Side-chain changes in a nanobody against a YjgF-like protein

The target was a YjgF-like protein: MSSKIVVYTRKAPAPLPVYSQAITANGVVYCSGSIALDPQTDNLIPGDIKAHAKQCIENLSAVLEGAGSSLEKVVKVNVYLSDMADFEDMNEVYSTYWGSKKPCRTCVAVKTLPLNTDIEIDCIAVL

The starting binder was this nanobody, numbered sequentially along its chain: QVQLQESGGGLVQPGGSLRLSCAASGFSANTYRMSWVRQAPGEGREWVSSIRLDPGDTFYAKSVKGRFTIARDNVKNTLYLLMDSLKSDDTAVYYCAKIDITNYEKRTSWGQGTQVTVSS

All structures and binding outcomes here were predicted by computer, and none was measured.

The first variant combined T102V and K106A in the binder's CDR3 loop. Thr102 had only grazed target Leu115, while Lys106 had rested against it and hydrogen-bonded to target Asn43 and the Asp42 backbone. Predicted binding was on par with the starting design, which was kept. Val102 made no lasting contact, Ala106 merely brushed Leu115, and binder Arg33 lost its salt bridge to Asp42, suggesting that these polar links added little overall.

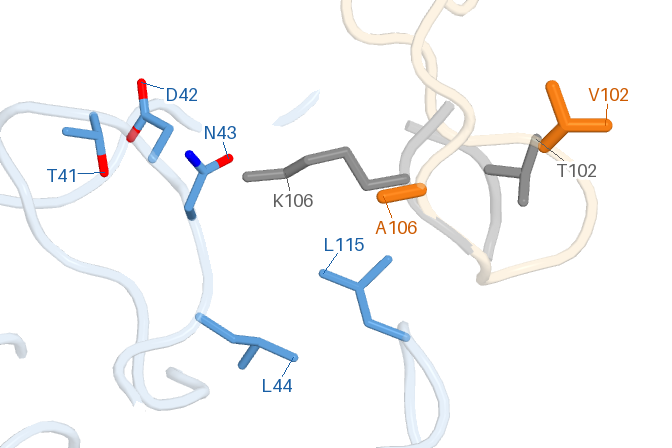
K106A and T102V, with old side chains in gray, new ones in orange, and target residues including Asp42, Asn43 and Leu115 in blue. In every panel, a dashed line is a polar contact in that particular model; some don't hold up in repeat predictions, and the text doesn't count them.

Next came A29F with F59D. Binder Ala29 had lightly touched target Pro17, and Phe59 had lain against target Arg10 and Gln40. The pair was predicted to reduce affinity greatly, and no reliable bound structure emerged. Losing the broad aromatic face of Phe59 was a plausible cause, although the added bulk at position 29 could also have mattered.

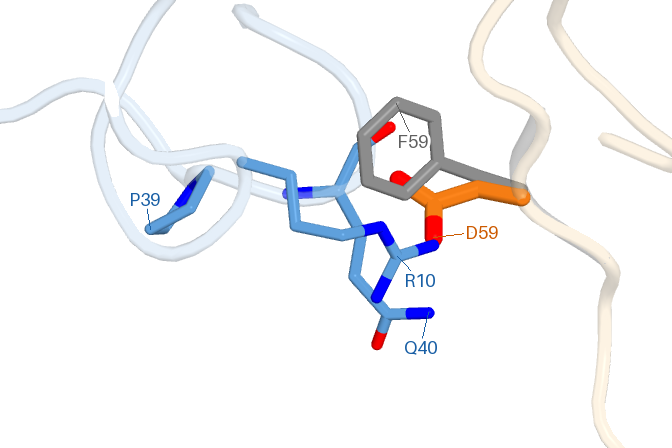
F59D laid onto the earlier design's pose, beside target Arg10, Pro39 and Gln40.

R52E changed a CDR2 arginine that had hydrogen-bonded to target Tyr8 and the backbones of Ala12 and Pro39, contacted Ala14 and formed a salt bridge with Asp42. With glutamate in place, predicted binding fell, and the binder could not be placed with confidence. Glutamate cannot donate those hydrogen bonds, and its negative charge probably suited the neighborhood of Asp42 poorly.

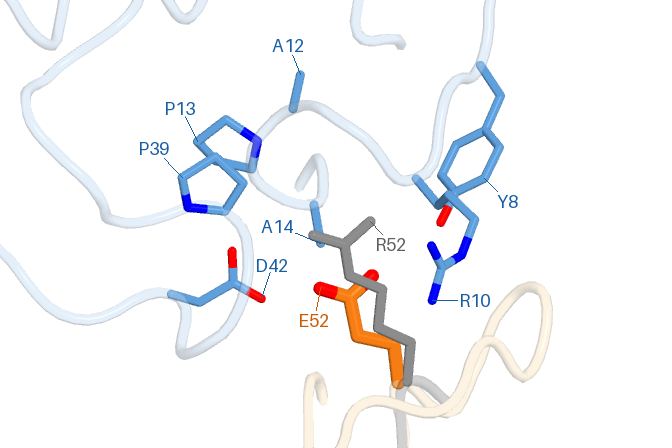
R52E laid onto the earlier design's pose, with target Tyr8, Ala12, Ala14, Pro39 and Asp42.

Another variant joined F59D to T102Y and Y104M. Phe59 had contacted target Arg10 and Gln40, Thr102 had skimmed target Leu115, and Tyr104 had leaned on target Thr112. The combination was computed to be strongly affinity-reducing and gave no dependable pose. Its overlap with the earlier F59D variant cast suspicion on the aspartate without isolating it.

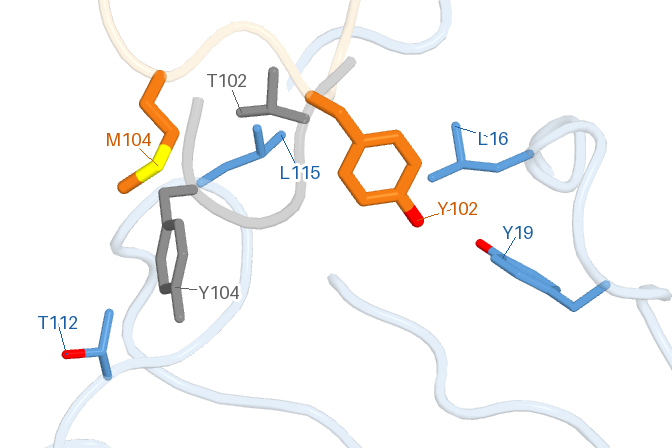
Y104M and T102Y laid onto the earlier design's pose, near target Leu16, Tyr19, Thr112 and Leu115.

P55T, N103Y and K106Q were then tried together. Binder Pro55 had sat against target Tyr8, Asn103 had shared a backbone hydrogen bond with target Leu115, and Lys106 had reached target Asp42, Asn43 and Leu115. Relative to the starting design, this variant was expected to bind far worse. Its bound position was uncertain, so contacts could not show which change was responsible.

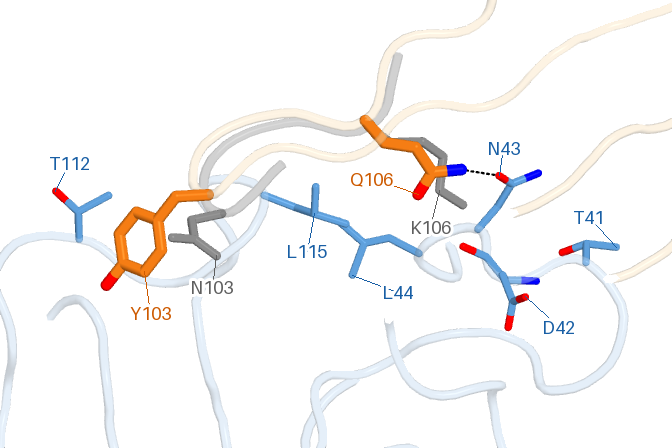
K106Q and N103Y with target Asp42, Asn43, Thr112 and Leu115.

The following variant carried R52H, P55F and Y104S. Arg52 had linked target Tyr8, Ala12, Pro39 and Asp42, while Pro55 and Tyr104 had touched target Tyr8 and Thr112, respectively. It was predicted to be a much poorer binder than the start, with no trustworthy pose. Histidine was probably too short to span the arginine's partners, though the other changes may have contributed.

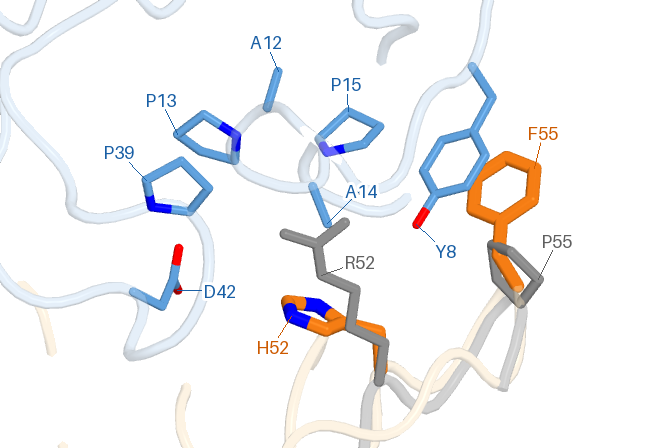
R52H and P55F with target Tyr8, Ala12, Ala14, Pro39 and Asp42.

R33S came next, with P55T and Y104F. Arg33, in CDR1, had hydrogen-bonded to the backbones of target Gln40 and Thr41 and paired with Asp42, while Pro55 and Tyr104 had met target Tyr8 and Thr112. The set was predicted to reduce affinity sharply, and no clear complex resulted. P55T had now appeared in two poor variants, but never alone.

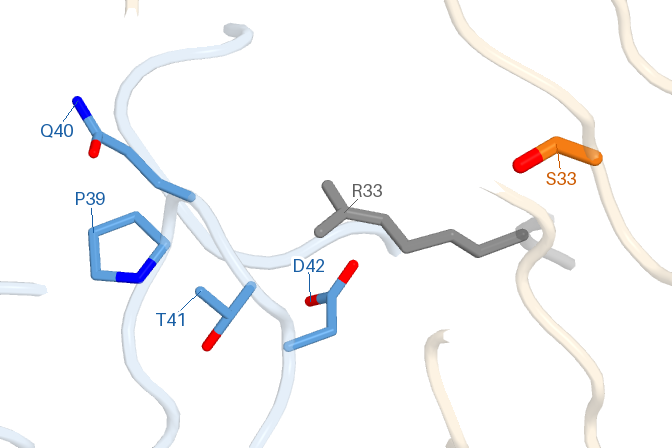
R33S beside target Pro39, Gln40, Thr41 and Asp42.

I101L altered a CDR3 residue that had nestled against target Leu16 and Leu115. With leucine in place, predicted binding rose, and this became the best design so far. Leu101 contacted only Leu16, so the contacts did not explain the gain. Leucine branches farther from the backbone than isoleucine and may have fitted this hydrophobic patch more comfortably.

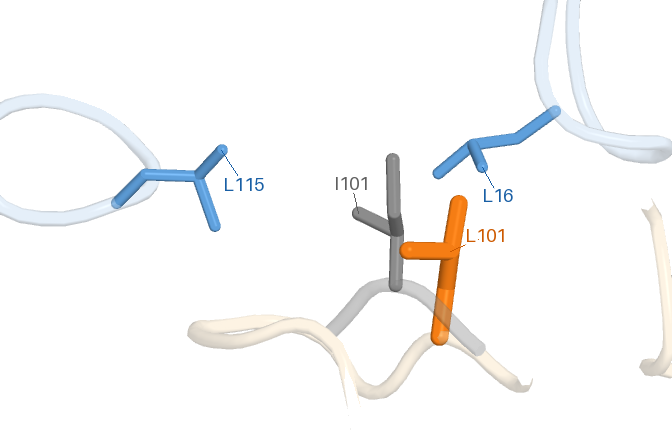
I101L with target Leu16 and Leu115.

R52W, D57P and Y104W were made on the Leu101 design. Arg52 had held its polar network, Asp57 had hydrogen-bonded to target Tyr8 and formed a salt bridge with Arg10, and the Tyr104 backbone had bonded to that of target Leu115. The variant was modelled as severely affinity-reducing, without a credible pose. Neither tryptophan nor proline is charged, so losing both CDR2 salt bridges was a possible explanation.

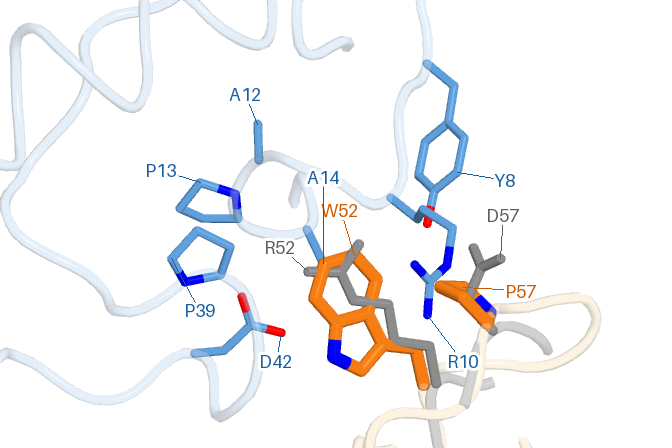
R52W and D57P laid onto the earlier design's pose, with target Tyr8, Arg10, Pro39 and Asp42.

P55T was then tried alone, replacing the proline that lay against target Tyr8. Relative to the best design so far, it was expected to bind far worse, and its placement was unresolved. Proline both restricts the backbone and stacks well against aromatic rings, and either property may have mattered. This change could have been enough to sink the earlier variants containing it.

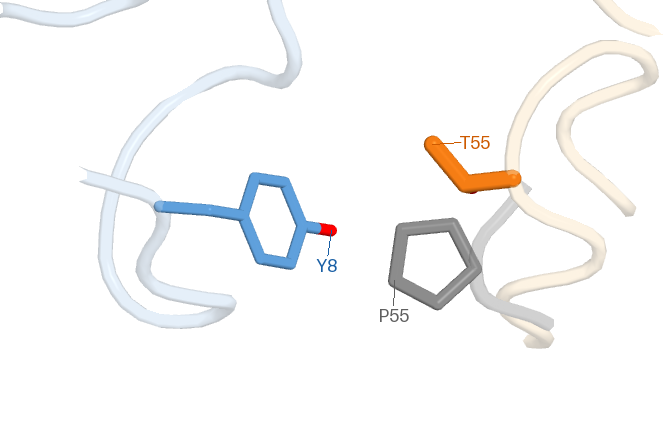
P55T beside target Tyr8.

The next variant brought together R33S, D54R and N103Y. Binder Arg33 had engaged target Thr41 and Asp42, whereas Asp54 and Asn103 had no stable target contacts in this design. It was predicted to be a far better binder, and all three changes were carried forward.

Tyr103 settled against target Leu16, Tyr19 and Pro114 and made a backbone hydrogen bond with Leu115. Ser33 hydrogen-bonded to target Asp42, and Arg54 only brushed target Tyr8, Ala14 and Pro17. Binder Tyr32 and Ser50 gained hydrogen bonds to the target backbone at Ala14 and Gln40, respectively, while Arg52 lost its salt bridge. Covering a hydrophobic patch with an aromatic ring was an attractive explanation, but no variant separated the three contributions.

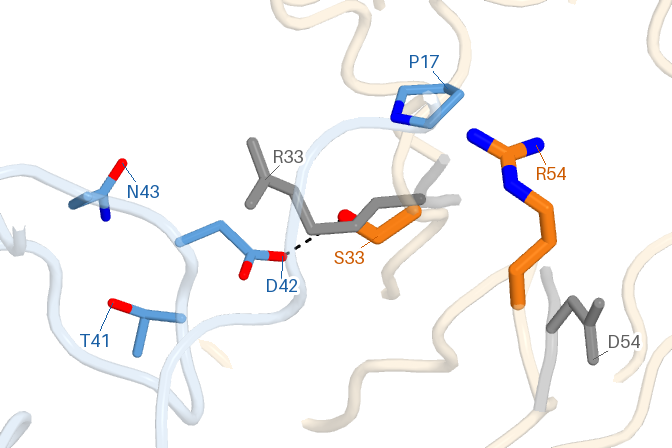
R33S and D54R with target Pro17, Thr41, Asp42 and Asn43.

Y32K and L101M followed. Tyr32 had hydrogen-bonded to the target Ala14 backbone and touched Ala14, Leu16 and Asp42, while Leu101 by then contacted both target Leu16 and Leu115. The pair was predicted to enhance affinity and was kept. Lys32 preserved the backbone bond and added a salt bridge to Asp42, and Met101 reached target Leu37 as well as the other two leucines. Binder Arg52 gained a bond to the target Arg10 backbone and lost contact with Pro13. The new charge pair, the reach of the flexible methionine, or both may have helped.

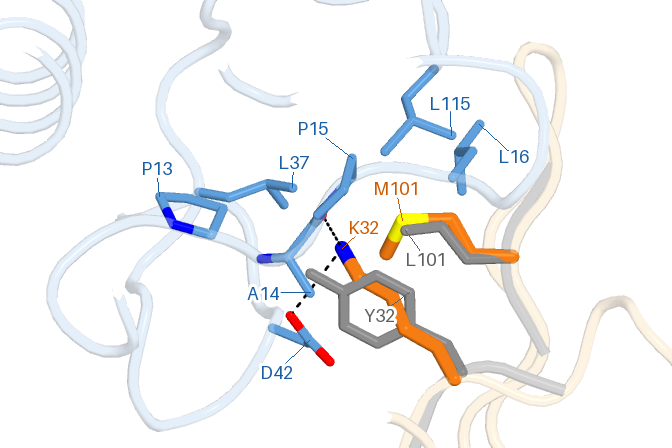
Y32K and L101M with target Ala14, Leu16, Leu37, Asp42 and Leu115.

M101G changed the residue lying against target Leu16, Leu37 and Leu115. With glycine in place, predicted binding fell steeply. Gly101 scarcely reached Leu16, binder Ser33 lost its bond to target Asp42, and Lys106 came away from Leu115. Removing the side chain probably left the leucine cluster uncovered and may have loosened CDR3.

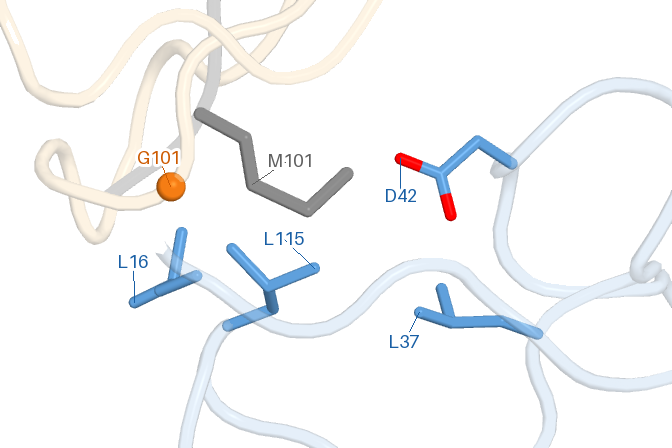
M101G with target Leu16, Leu37, Asp42 and Leu115.

K32Y, P55T and I99K were also made on the Met101 design. Lys32 had bonded to target Ala14 and Asp42, Pro55 had met target Tyr8, and Ile99 had rested on Asp42. The variant was computed to be affinity-reducing. Tyr32 touched target Leu16 and Asp42 but lacked the lysine's bonds. Thr55 kept contact with Tyr8 and hydrogen-bonded to it, and Lys99 bonded to target Asn43 and the Thr41 backbone. Binder Ser33, Ser50 and Arg52, however, lost hydrogen bonds, and the new interactions apparently failed to repay what was given up.

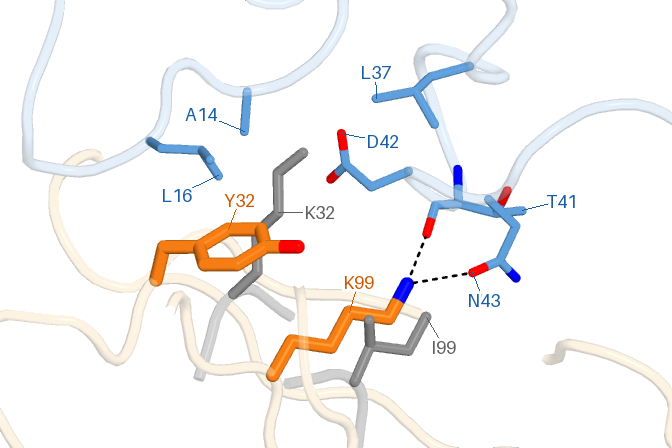
K32Y and I99K with target Ala14, Leu16, Thr41, Asp42 and Asn43.

F59L replaced the CDR2 ring that lay across target Arg10 and Gln40. Relative to the best design so far, it was expected to bind much worse. Leu59 retained only Arg10, and binder Ser33, Ser50 and Arg52 lost hydrogen bonds to target Asp42, Gln40 and Arg10, respectively. Fresh contacts from binder Arg54, Asp57 and Lys106 did not compensate. The site seemed to need the size and flatness of a ring, beyond simple hydrophobicity.

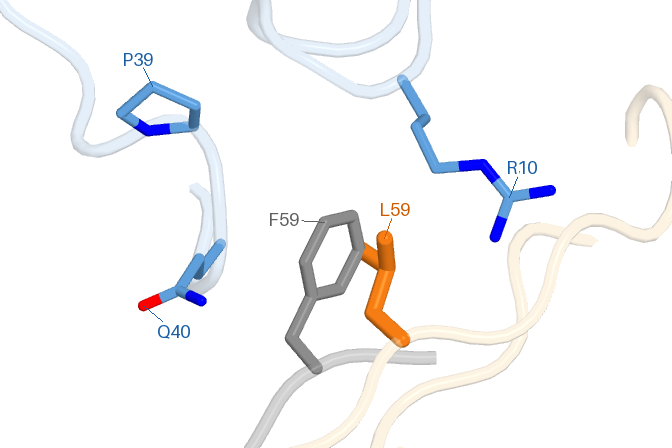
F59L beside target Arg10, Pro39 and Gln40.

P55Y with F59N changed the proline against target Tyr8 and the phenylalanine against target Arg10 and Gln40. The result was predicted to be a far poorer binder than the best design so far, and it had no convincing pose. Either change could have been responsible, since both positions had been sensitive to single replacements.

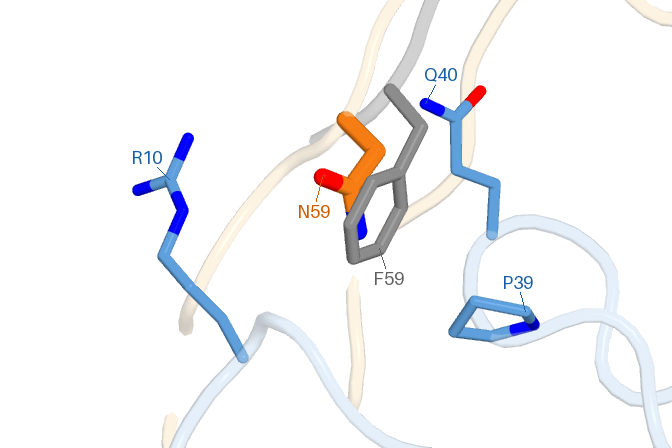
F59N beside target Arg10, Pro39 and Gln40.

The best design overall, predicted to bind far better than the start through a confidently modelled interface, carried Y32K, R33S, D54R, I101M and N103Y: QVQLQESGGGLVQPGGSLRLSCAASGFSANTKSMSWVRQAPGEGREWVSSIRLRPGDTFYAKSVKGRFTIARDNVKNTLYLLMDSLKSDDTAVYYCAKIDMTYYEKRTSWGQGTQVTVSS

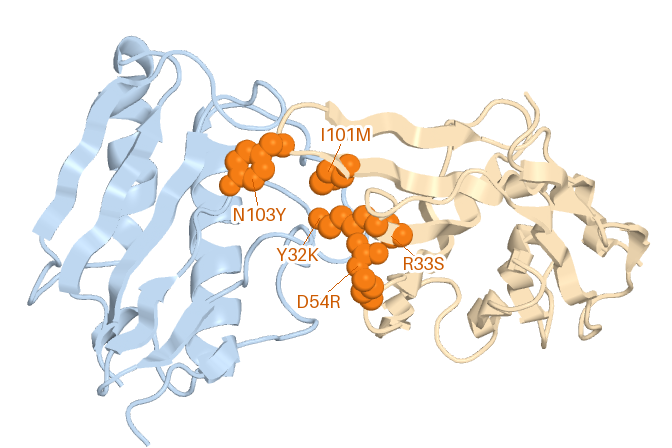
The whole final complex, with the target in pale blue, the binder in pale orange and side chains that differ from the start as orange spheres.

The predictions favored a binder that met the target's loops with three kinds of chemistry. In CDR2, they favored proline at 55 against target Tyr8, phenylalanine at 59 across target Arg10 and Gln40, and the long hydrogen-bond donor Arg52. Binder Asp57 paired with Arg10, though it was never changed alone. In CDR3, they favored a sizeable hydrophobic side chain at 101, with methionine covering target Leu16, Leu37 and Leu115, and tyrosine at 103 against target Leu16, Tyr19 and Pro114. In CDR1, they favored positive Lys32 and small, polar Ser33 around target Asp42. Support for the choices at 32, 33 and 103 came only from combined changes, and binder Lys106 appeared dispensable in the starting design.

The predictions argued against a negative charge at binder position 52, replacing the proline at 55, giving up the aromatic ring at 59 even for leucine, and stripping the side chain from 101.